Q: The target is an OmpR/PhoB-type domain-containing protein from Eubacteriales: MGEEKIPLTKSEYEISELLALNHGQVFSKEKIFESVFGYERESDSSAITEHVKNIRAKFARYGKKNIQTVWGIGYKWE

The starting nanobody, numbered sequentially like the target, is: QVQLVESGGGLVQAGGSLRLSCAASGFTDPPLNYHWYRQAPGKEREWVAAINVVSGYTHYADSVKGRFTISRDNAKNTVYLQMNSLKPEDTAVYYCNVNVMSARREFLSYWGQGTQVTVSA

The predicted pose of the binder on its target:
């Protein structure tokens, strides 16, 4: 039996939660940005690429590859 | 404490069927999704199937599509893997896995100890 724990920042948590709750569904950068940051935008959807990179780096330290890139389209949880 | 207990493994001839169960208990945060993984000797652990707790959406690895079905009985807090048309290459230890997002912004992942499935030619 095992337990793995990966601490996330607020943004990382919200992006990961969105994707994980919708396992297999592909989300564009724009859709993730709108769903997570919403009405008041301090930046644009390009920030999602950096957040996903950081989430992936954290997960990779534990051998996890749950966020997958669907090239030209966006990201999904697998 | 979260515990996952797999059962239903065994020895079966090619073409046969088995149904695996995963009994889950001890959650302090709601589970997000369950997965089945498998690991054959000398190989990396391989994802097999997933079910989302809220939506019921299921997803499968290409190697098992059409042969395996993941399902969940919410009242019994149990996840199943129905395995039909089994092949020798399905031989592996099968693990149940549950993912949880905690209120402290942590991704938590829990694993059972596994159940052996052996498919003879």
């Amino acid at each position: 039996m095992g337990e793995e724990k990966i601490p996330l920042t607020k943004s990382e948590y919200e992006i990961s939660e969105l994707l994980a709750l919708n396992h297999g569904q592909v989300f564009s950068k724009e859709k993730i940005f709108e769903s997570v940051f919403g009405y008041e935008r301090e930046s644009d959807s390009s920030a999602i690429t950096e957040h996903v990179k950081n989430i992936r780096a954290k997960f990779a330290r534990y051998g996890k590859k749950n966020i997958q890139t669907v090239w030209g389209i966006g990201y999904k949880w697998e | 404490q979260v515990q996952l207990v797999e059962s239903g493994g065994g020895l079966v001839q090619a073409g046969g069927s088995l149904r695996l169960s995963c009994a889950a208990s001890g959650f302090t945060d709601p589970p997000l999704n369950y997965h089945w993984y498998r690991q054959a000797p000398g190989k990396e652990r391989e994802w097999v199937a997933a079910i989302n707790v809220v939506s019921g959406y299921t997803h499968y690895a290409d190697s098992v599509k059409g042969r395996f079905t993941i399902s969940r009985d919410n009242a019994k807090n149990t996840v199943y893997l129905q395995m039909n048309s089994l092949k020798p290459e399905d031989t592996a230890v099968y693990y149940c896995n549950v993912n949880v997002m905690s209120a402290r912004r942590e991704f938590l992942s829990y694993w059972g100890q596994g159940t052996q499935v052996t498919v003879s030619a």

A: All structures and binding effects here are computed rather than measured, and may be mistaken.

Q: What do Asn33Met and Leu108Asp do to the nanobody?

A: Predicted affinity is lower. In CDR1, Asn33 hydrogen-bonds to the backbone of target Ala20; in CDR3, Leu108 rests against target Lys5. The edits remove a polar amide and a hydrophobic surface, but no reliable pose emerges to show which matters.

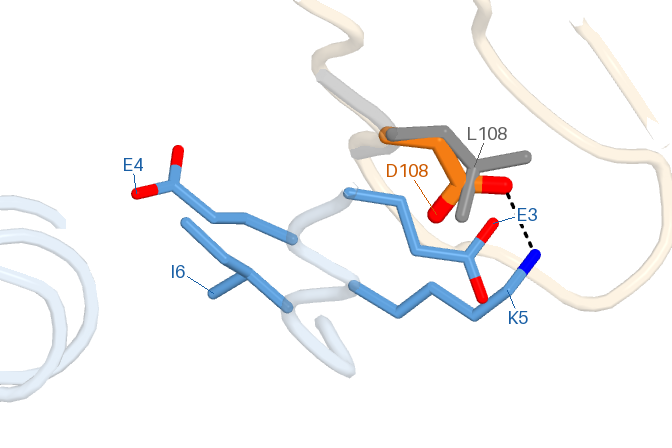
Leu108Asp near target Glu3 and Lys5, with the old side chain gray, the new orange and target residues blue. These views use one predicted model apiece and draw its polar contacts as dashes; only those that persist from model to model count as bonds in the text.

Q: What about Asn33Arg with Ser102Phe?

A: The pair underperforms in silico, and its placement is uncertain. Arginine may be too long to reproduce Asn33's backbone bond, while phenylalanine adds bulk where CDR3's Ser102 only grazes target Tyr13.

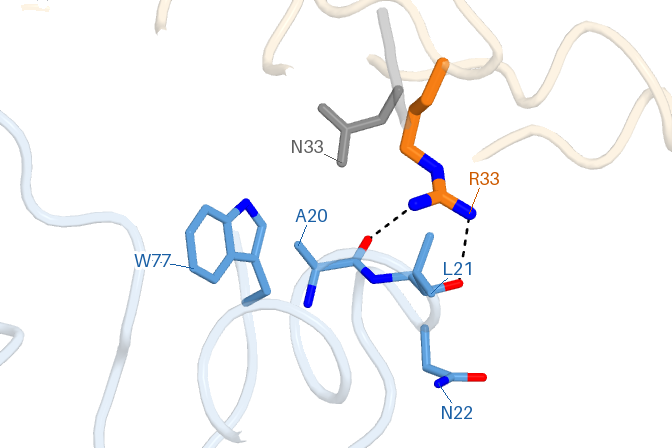
Asn33Arg beside target Ala20 and Leu21.

Q: And Arg105Lys with Ser109Tyr, both in CDR3?

A: The predicted effect is negative. Arg105 lies against target Lys10 and Tyr13, and Ser109 hydrogen-bonds to target Lys64. Tyrosine might crowd the serine's space, though the new contacts cannot be established.

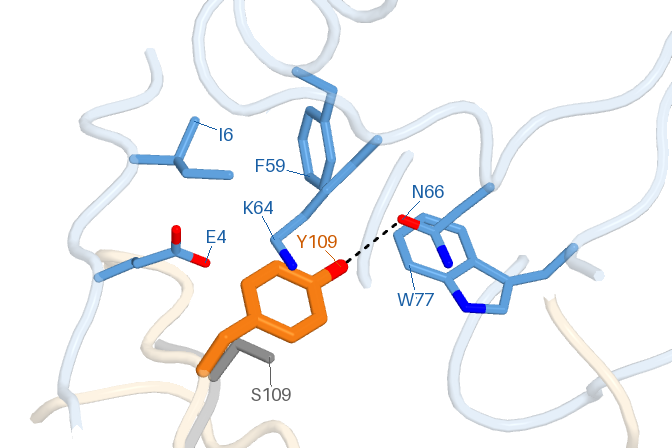
Ser109Tyr near target Glu4 and Lys64.

Q: How do Tyr57Ser, Arg105Gly and Phe107Leu fare?

A: They are predicted to diminish binding, with no dependable pose. Each shrinks a contacting side chain: Tyr57 in CDR2 meets target His23, Arg105 meets target Lys10 and Tyr13, and Phe107 nestles among target Ile6, Phe59, Lys64 and Trp77. Lost packing is a plausible cause.

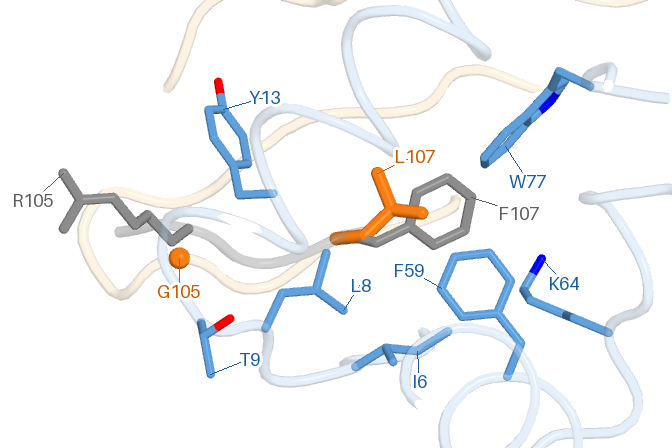
Phe107Leu and Arg105Gly near target Ile6, Tyr13, Phe59 and Trp77.

Q: What happens with Asn99Glu and Phe107Tyr?

A: Predicted affinity is much higher, and this becomes the working design. CDR3's Asn99 has no stable partner, whereas the longer glutamate hydrogen-bonds to target Asn66 and Trp77 and leans on the latter's ring. Tyr107 preserves phenylalanine's packing and its backbone bond to target Ile6. Added reach with an intact aromatic anchor may explain the gain.

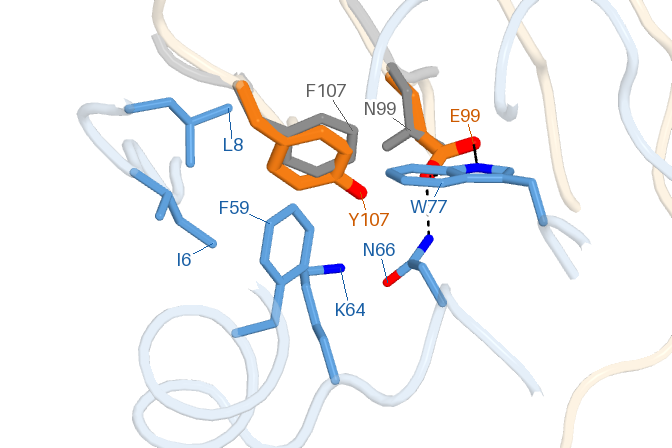
Phe107Tyr and Asn99Glu with target Ile6, Phe59, Asn66 and Trp77.

Q: On that design, what about Tyr57Thr, Glu106Tyr and Tyr110Phe?

A: This variant outperforms it in silico, and all three edits carry forward. Glu106 touches target Lys5, while tyrosine also covers Pro7, a natural partner for an aromatic ring. Phe110 still lies against target Glu3. Thr57 gives up a marginal contact with target His23, whose backbone now bonds to the nanobody's His59. The wider packing may help, but no edit is isolated.

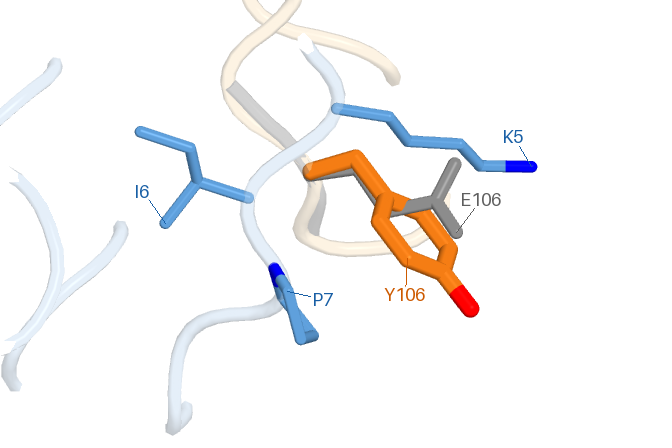
Glu106Tyr beside target Lys5 and Pro7.

Q: And Tyr106Glu with Tyr107Phe?

A: The predicted effect is strongly negative. Glu106 loses target Pro7. Phe107 packs as before but lacks the hydroxyl that, in the working design, now bonds to target Lys64. A new salt bridge from Glu99 to that lysine apparently does not compensate.

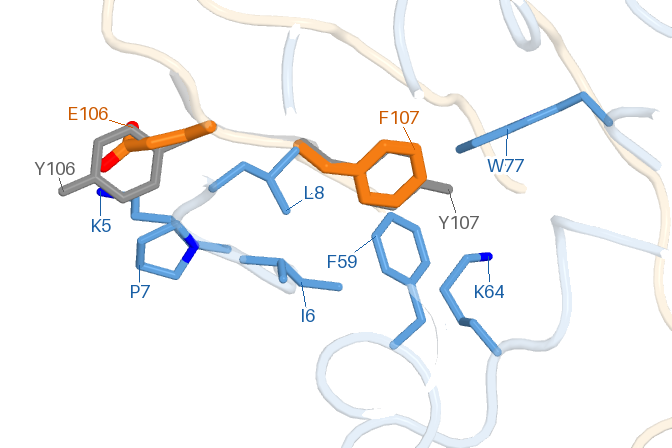
Tyr107Phe and Tyr106Glu near target Lys5, Pro7 and Lys64.

Q: What do Arg105Lys and Phe110Trp do?

A: They are predicted to boost binding, and both join the working design. Lys105 keeps the backbone bond to target Leu8 but releases Lys10 and Tyr13, and the nanobody's Arg104 now packs against that tyrosine. Trp110 offers target Glu3 a larger ring. Elsewhere, framework Glu44 gains a salt bridge to target Lys65, and Asn97 bonds to target Lys64. The benefit may be partly indirect.

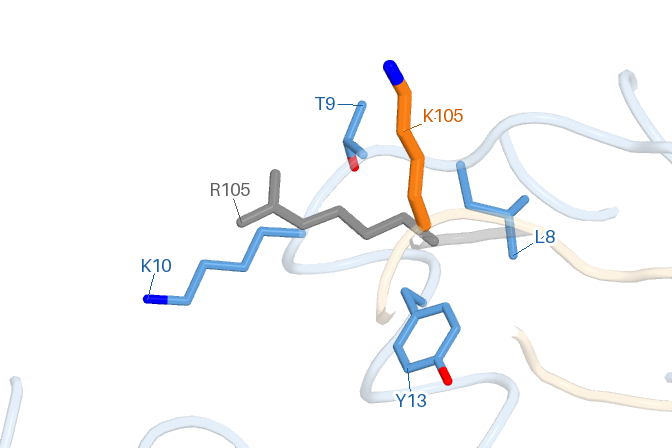
Arg105Lys near target Leu8, Lys10 and Tyr13.

Q: How about His59Lys, Glu99Asp and Tyr107Met?

A: Predicted affinity is far lower, and the pose is unresolved. CDR2's His59 normally sits against target His23 and Gly24. Aspartate may be too short to reach target Trp77, and methionine replaces the ring at 107 with a flexible chain.

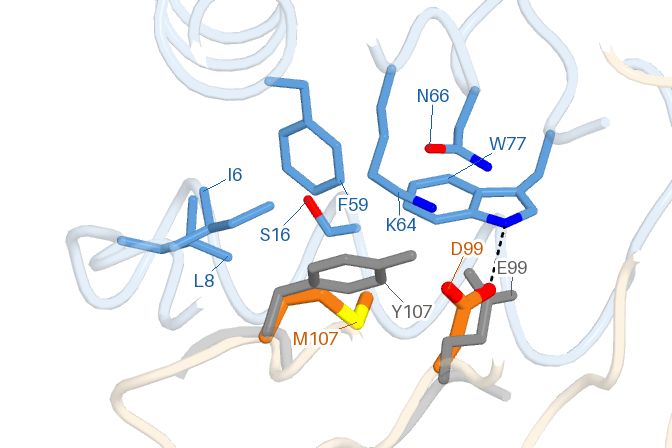
Tyr107Met and Glu99Asp near target Phe59, Lys64 and Trp77.

Q: What if His59Lys accompanies Asn52Leu?

A: The variant underperforms badly in silico. CDR2's Asn52 hydrogen-bonds to the backbone of target Leu21, which leucine's side chain cannot do; Leu52 merely brushes Leu21 and His23. Lys59 bonds to target His23's backbone but leaves Gly24, and the Glu44 salt bridge disappears. This target loop seems to favor polar partners at 52.

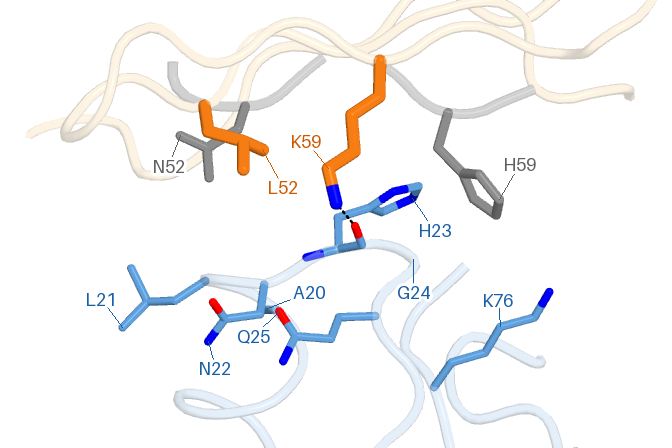
His59Lys and Asn52Leu near target Leu21, His23 and Gly24.

Q: And Glu99Trp, Tyr106Trp and Leu108Tyr?

A: These are predicted to diminish binding sharply. Trp99 removes the carboxylate that bonds to target Trp77, while the other edits add bulk around target Lys5. Crowding is possible, but the model is too uncertain to show it.

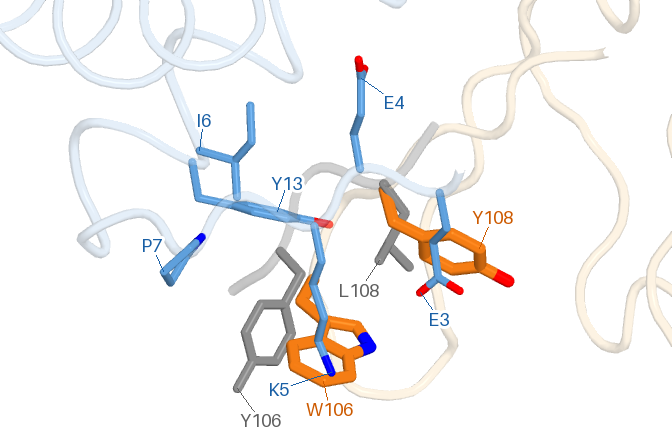
Tyr106Trp and Leu108Tyr, overlaid on the earlier design's pose, near target Lys5 and Pro7.

Q: What comes of Tyr107Gln and Leu108Gln?

A: Predicted affinity is much lower. Gln107 retains the backbone bond and still touches target Phe59 and Trp77, but loses the packing on Ile6 and both contacts with Lys64. Gln108 stays against target Lys5 and adds a hydrogen bond to Glu3, which seemingly cannot offset the poorer fit at 107.

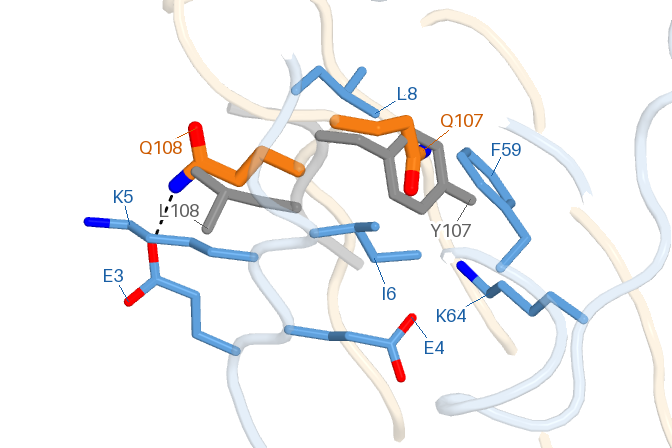
Tyr107Gln and Leu108Gln near target Glu3, Lys5, Ile6 and Phe59.

Q: And Tyr106Trp with Tyr107Gly?

A: The predicted effect is heavily negative, with no trustworthy placement. Tryptophan enlarges the ring over target Pro7, while glycine probably leaves the space between target Ile6, Phe59 and Trp77 empty.

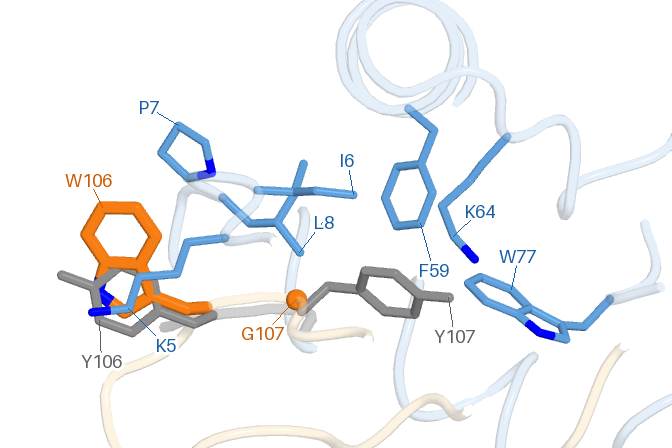
Tyr106Trp and Tyr107Gly near target Ile6, Pro7, Phe59 and Trp77.

Q: What about Ser102Arg and Leu108Gly?

A: They underperform by a wide margin in silico. Arginine puts a long, charged chain near target Tyr13. Glycine removes the packing against target Lys5 and may loosen CDR3, though no firm pose supports either explanation.

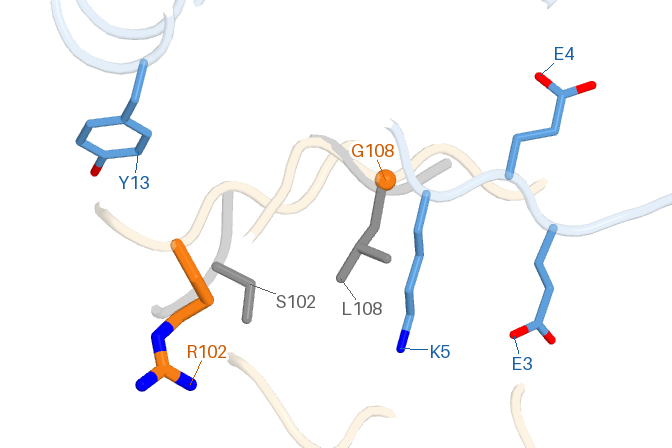
Leu108Gly and Ser102Arg near target Lys5 and Tyr13.

Q: How do His35Arg and Tyr107Ile fare?

A: Predicted affinity falls steeply, and the complex is poorly defined. CDR1's His35 only skims target Asn66, Trp77 and Glu78, so arginine may not fit there. Isoleucine is hydrophobic but lacks Tyr107's flat ring and hydroxyl.

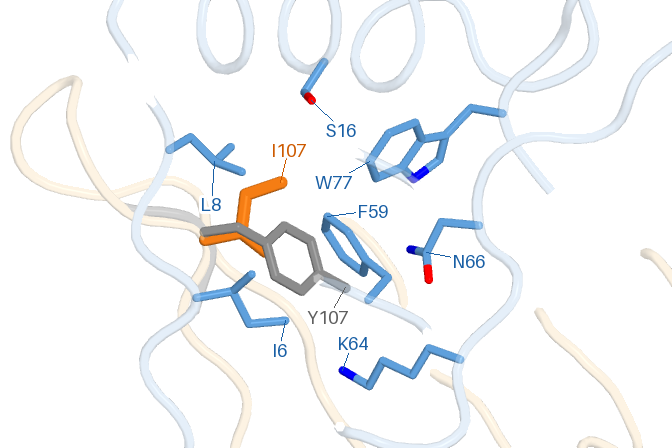
Tyr107Ile among target Ile6, Phe59, Lys64 and Trp77.

Q: And Arg104Lys, Lys105Asp and Trp110Tyr?

A: The trio is predicted to diminish binding greatly. Arg104 packs against target Tyr13 and forms a salt bridge with Glu14; lysine sustains neither, suggesting that charge alone is insufficient. Asp105 keeps the backbone bond to target Leu8 but reverses the charge, and Tyr110 still meets target Glu3.

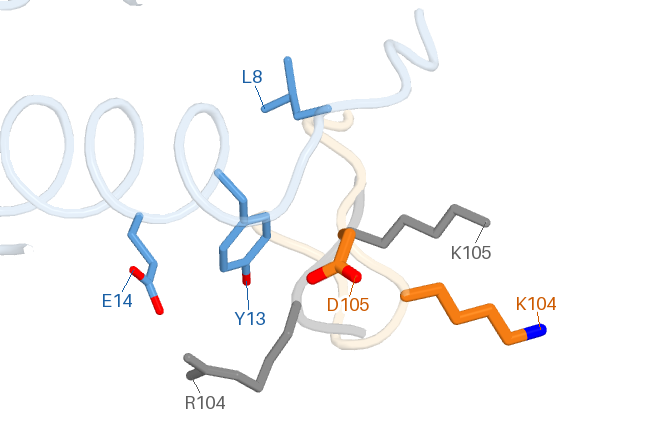
Lys105Asp and Arg104Lys near target Leu8, Tyr13 and Glu14.

Q: What about Lys105Arg, Tyr106Glu and Trp110Tyr?

A: Restoring these starting residues has a negative predicted effect. Arg105 regains target Lys10 and Tyr13 as Arg104 leaves that tyrosine, hinting that the arginines compete. Glu106 again loses target Pro7, Tyr110 stays on target Glu3, and the Glu44 salt bridge goes.

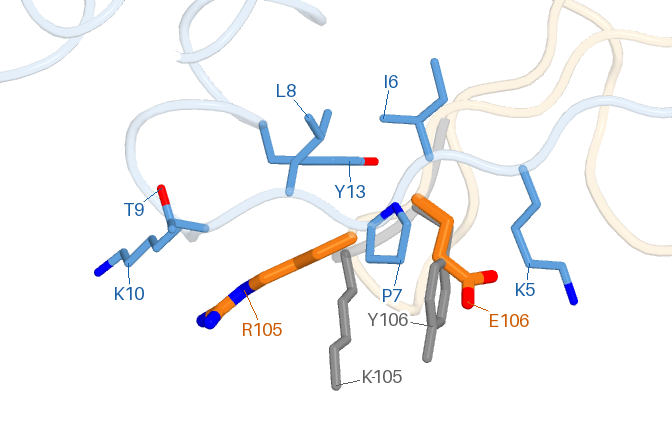
Lys105Arg and Tyr106Glu near target Pro7, Lys10 and Tyr13.

Q: Which design is best overall?

A: It is the working design, carrying Tyr57Thr, Asn99Glu, Arg105Lys, Glu106Tyr, Phe107Tyr and Tyr110Trp. Its modelled interface is confident, and its predicted affinity is far higher than the start's.

The sequence is: QVQLVESGGGLVQAGGSLRLSCAASGFTDPPLNYHWYRQAPGKEREWVAAINVVSGTTHYADSVKGRFTISRDNAKNTVYLQMNSLKPEDTAVYYCNVEVMSARKYYLSWWGQGTQVTVSA

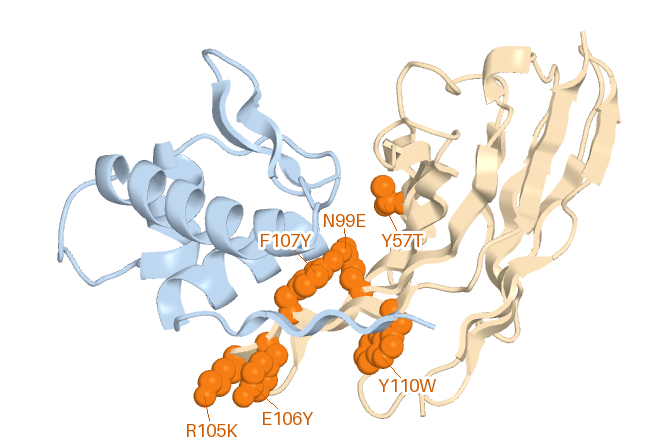
The final complex, with the target pale blue, the nanobody pale orange and changed side chains as orange spheres.

Q: What does this target want from a binder?

A: The predictions favor a CDR3 running alongside the target's N-terminal strand, with backbone bonds from positions 105, 107, 109 and 111 to target Leu8, Ile6, Glu4 and Gly2. They favor tyrosine at 107 among target Ile6, Phe59, Lys64 and Trp77, and glutamate at 99 reaching Trp77. Tyrosine at 106 covers target Pro7, leucine at 108 meets target Lys5, and tryptophan at 110 meets target Glu3. Arginine at 104, beside lysine at 105, engages target Tyr13 and Glu14, while asparagines at 33 and 52 hold the backbone of target Ala20 and Leu21.

Variants that lose the ring at 107, replace those asparagines, Glu99 or Leu108, or add bulk at 102 or 109 all fare worse in silico. Because edits always come in groups, these are patterns to avoid rather than proven individual effects.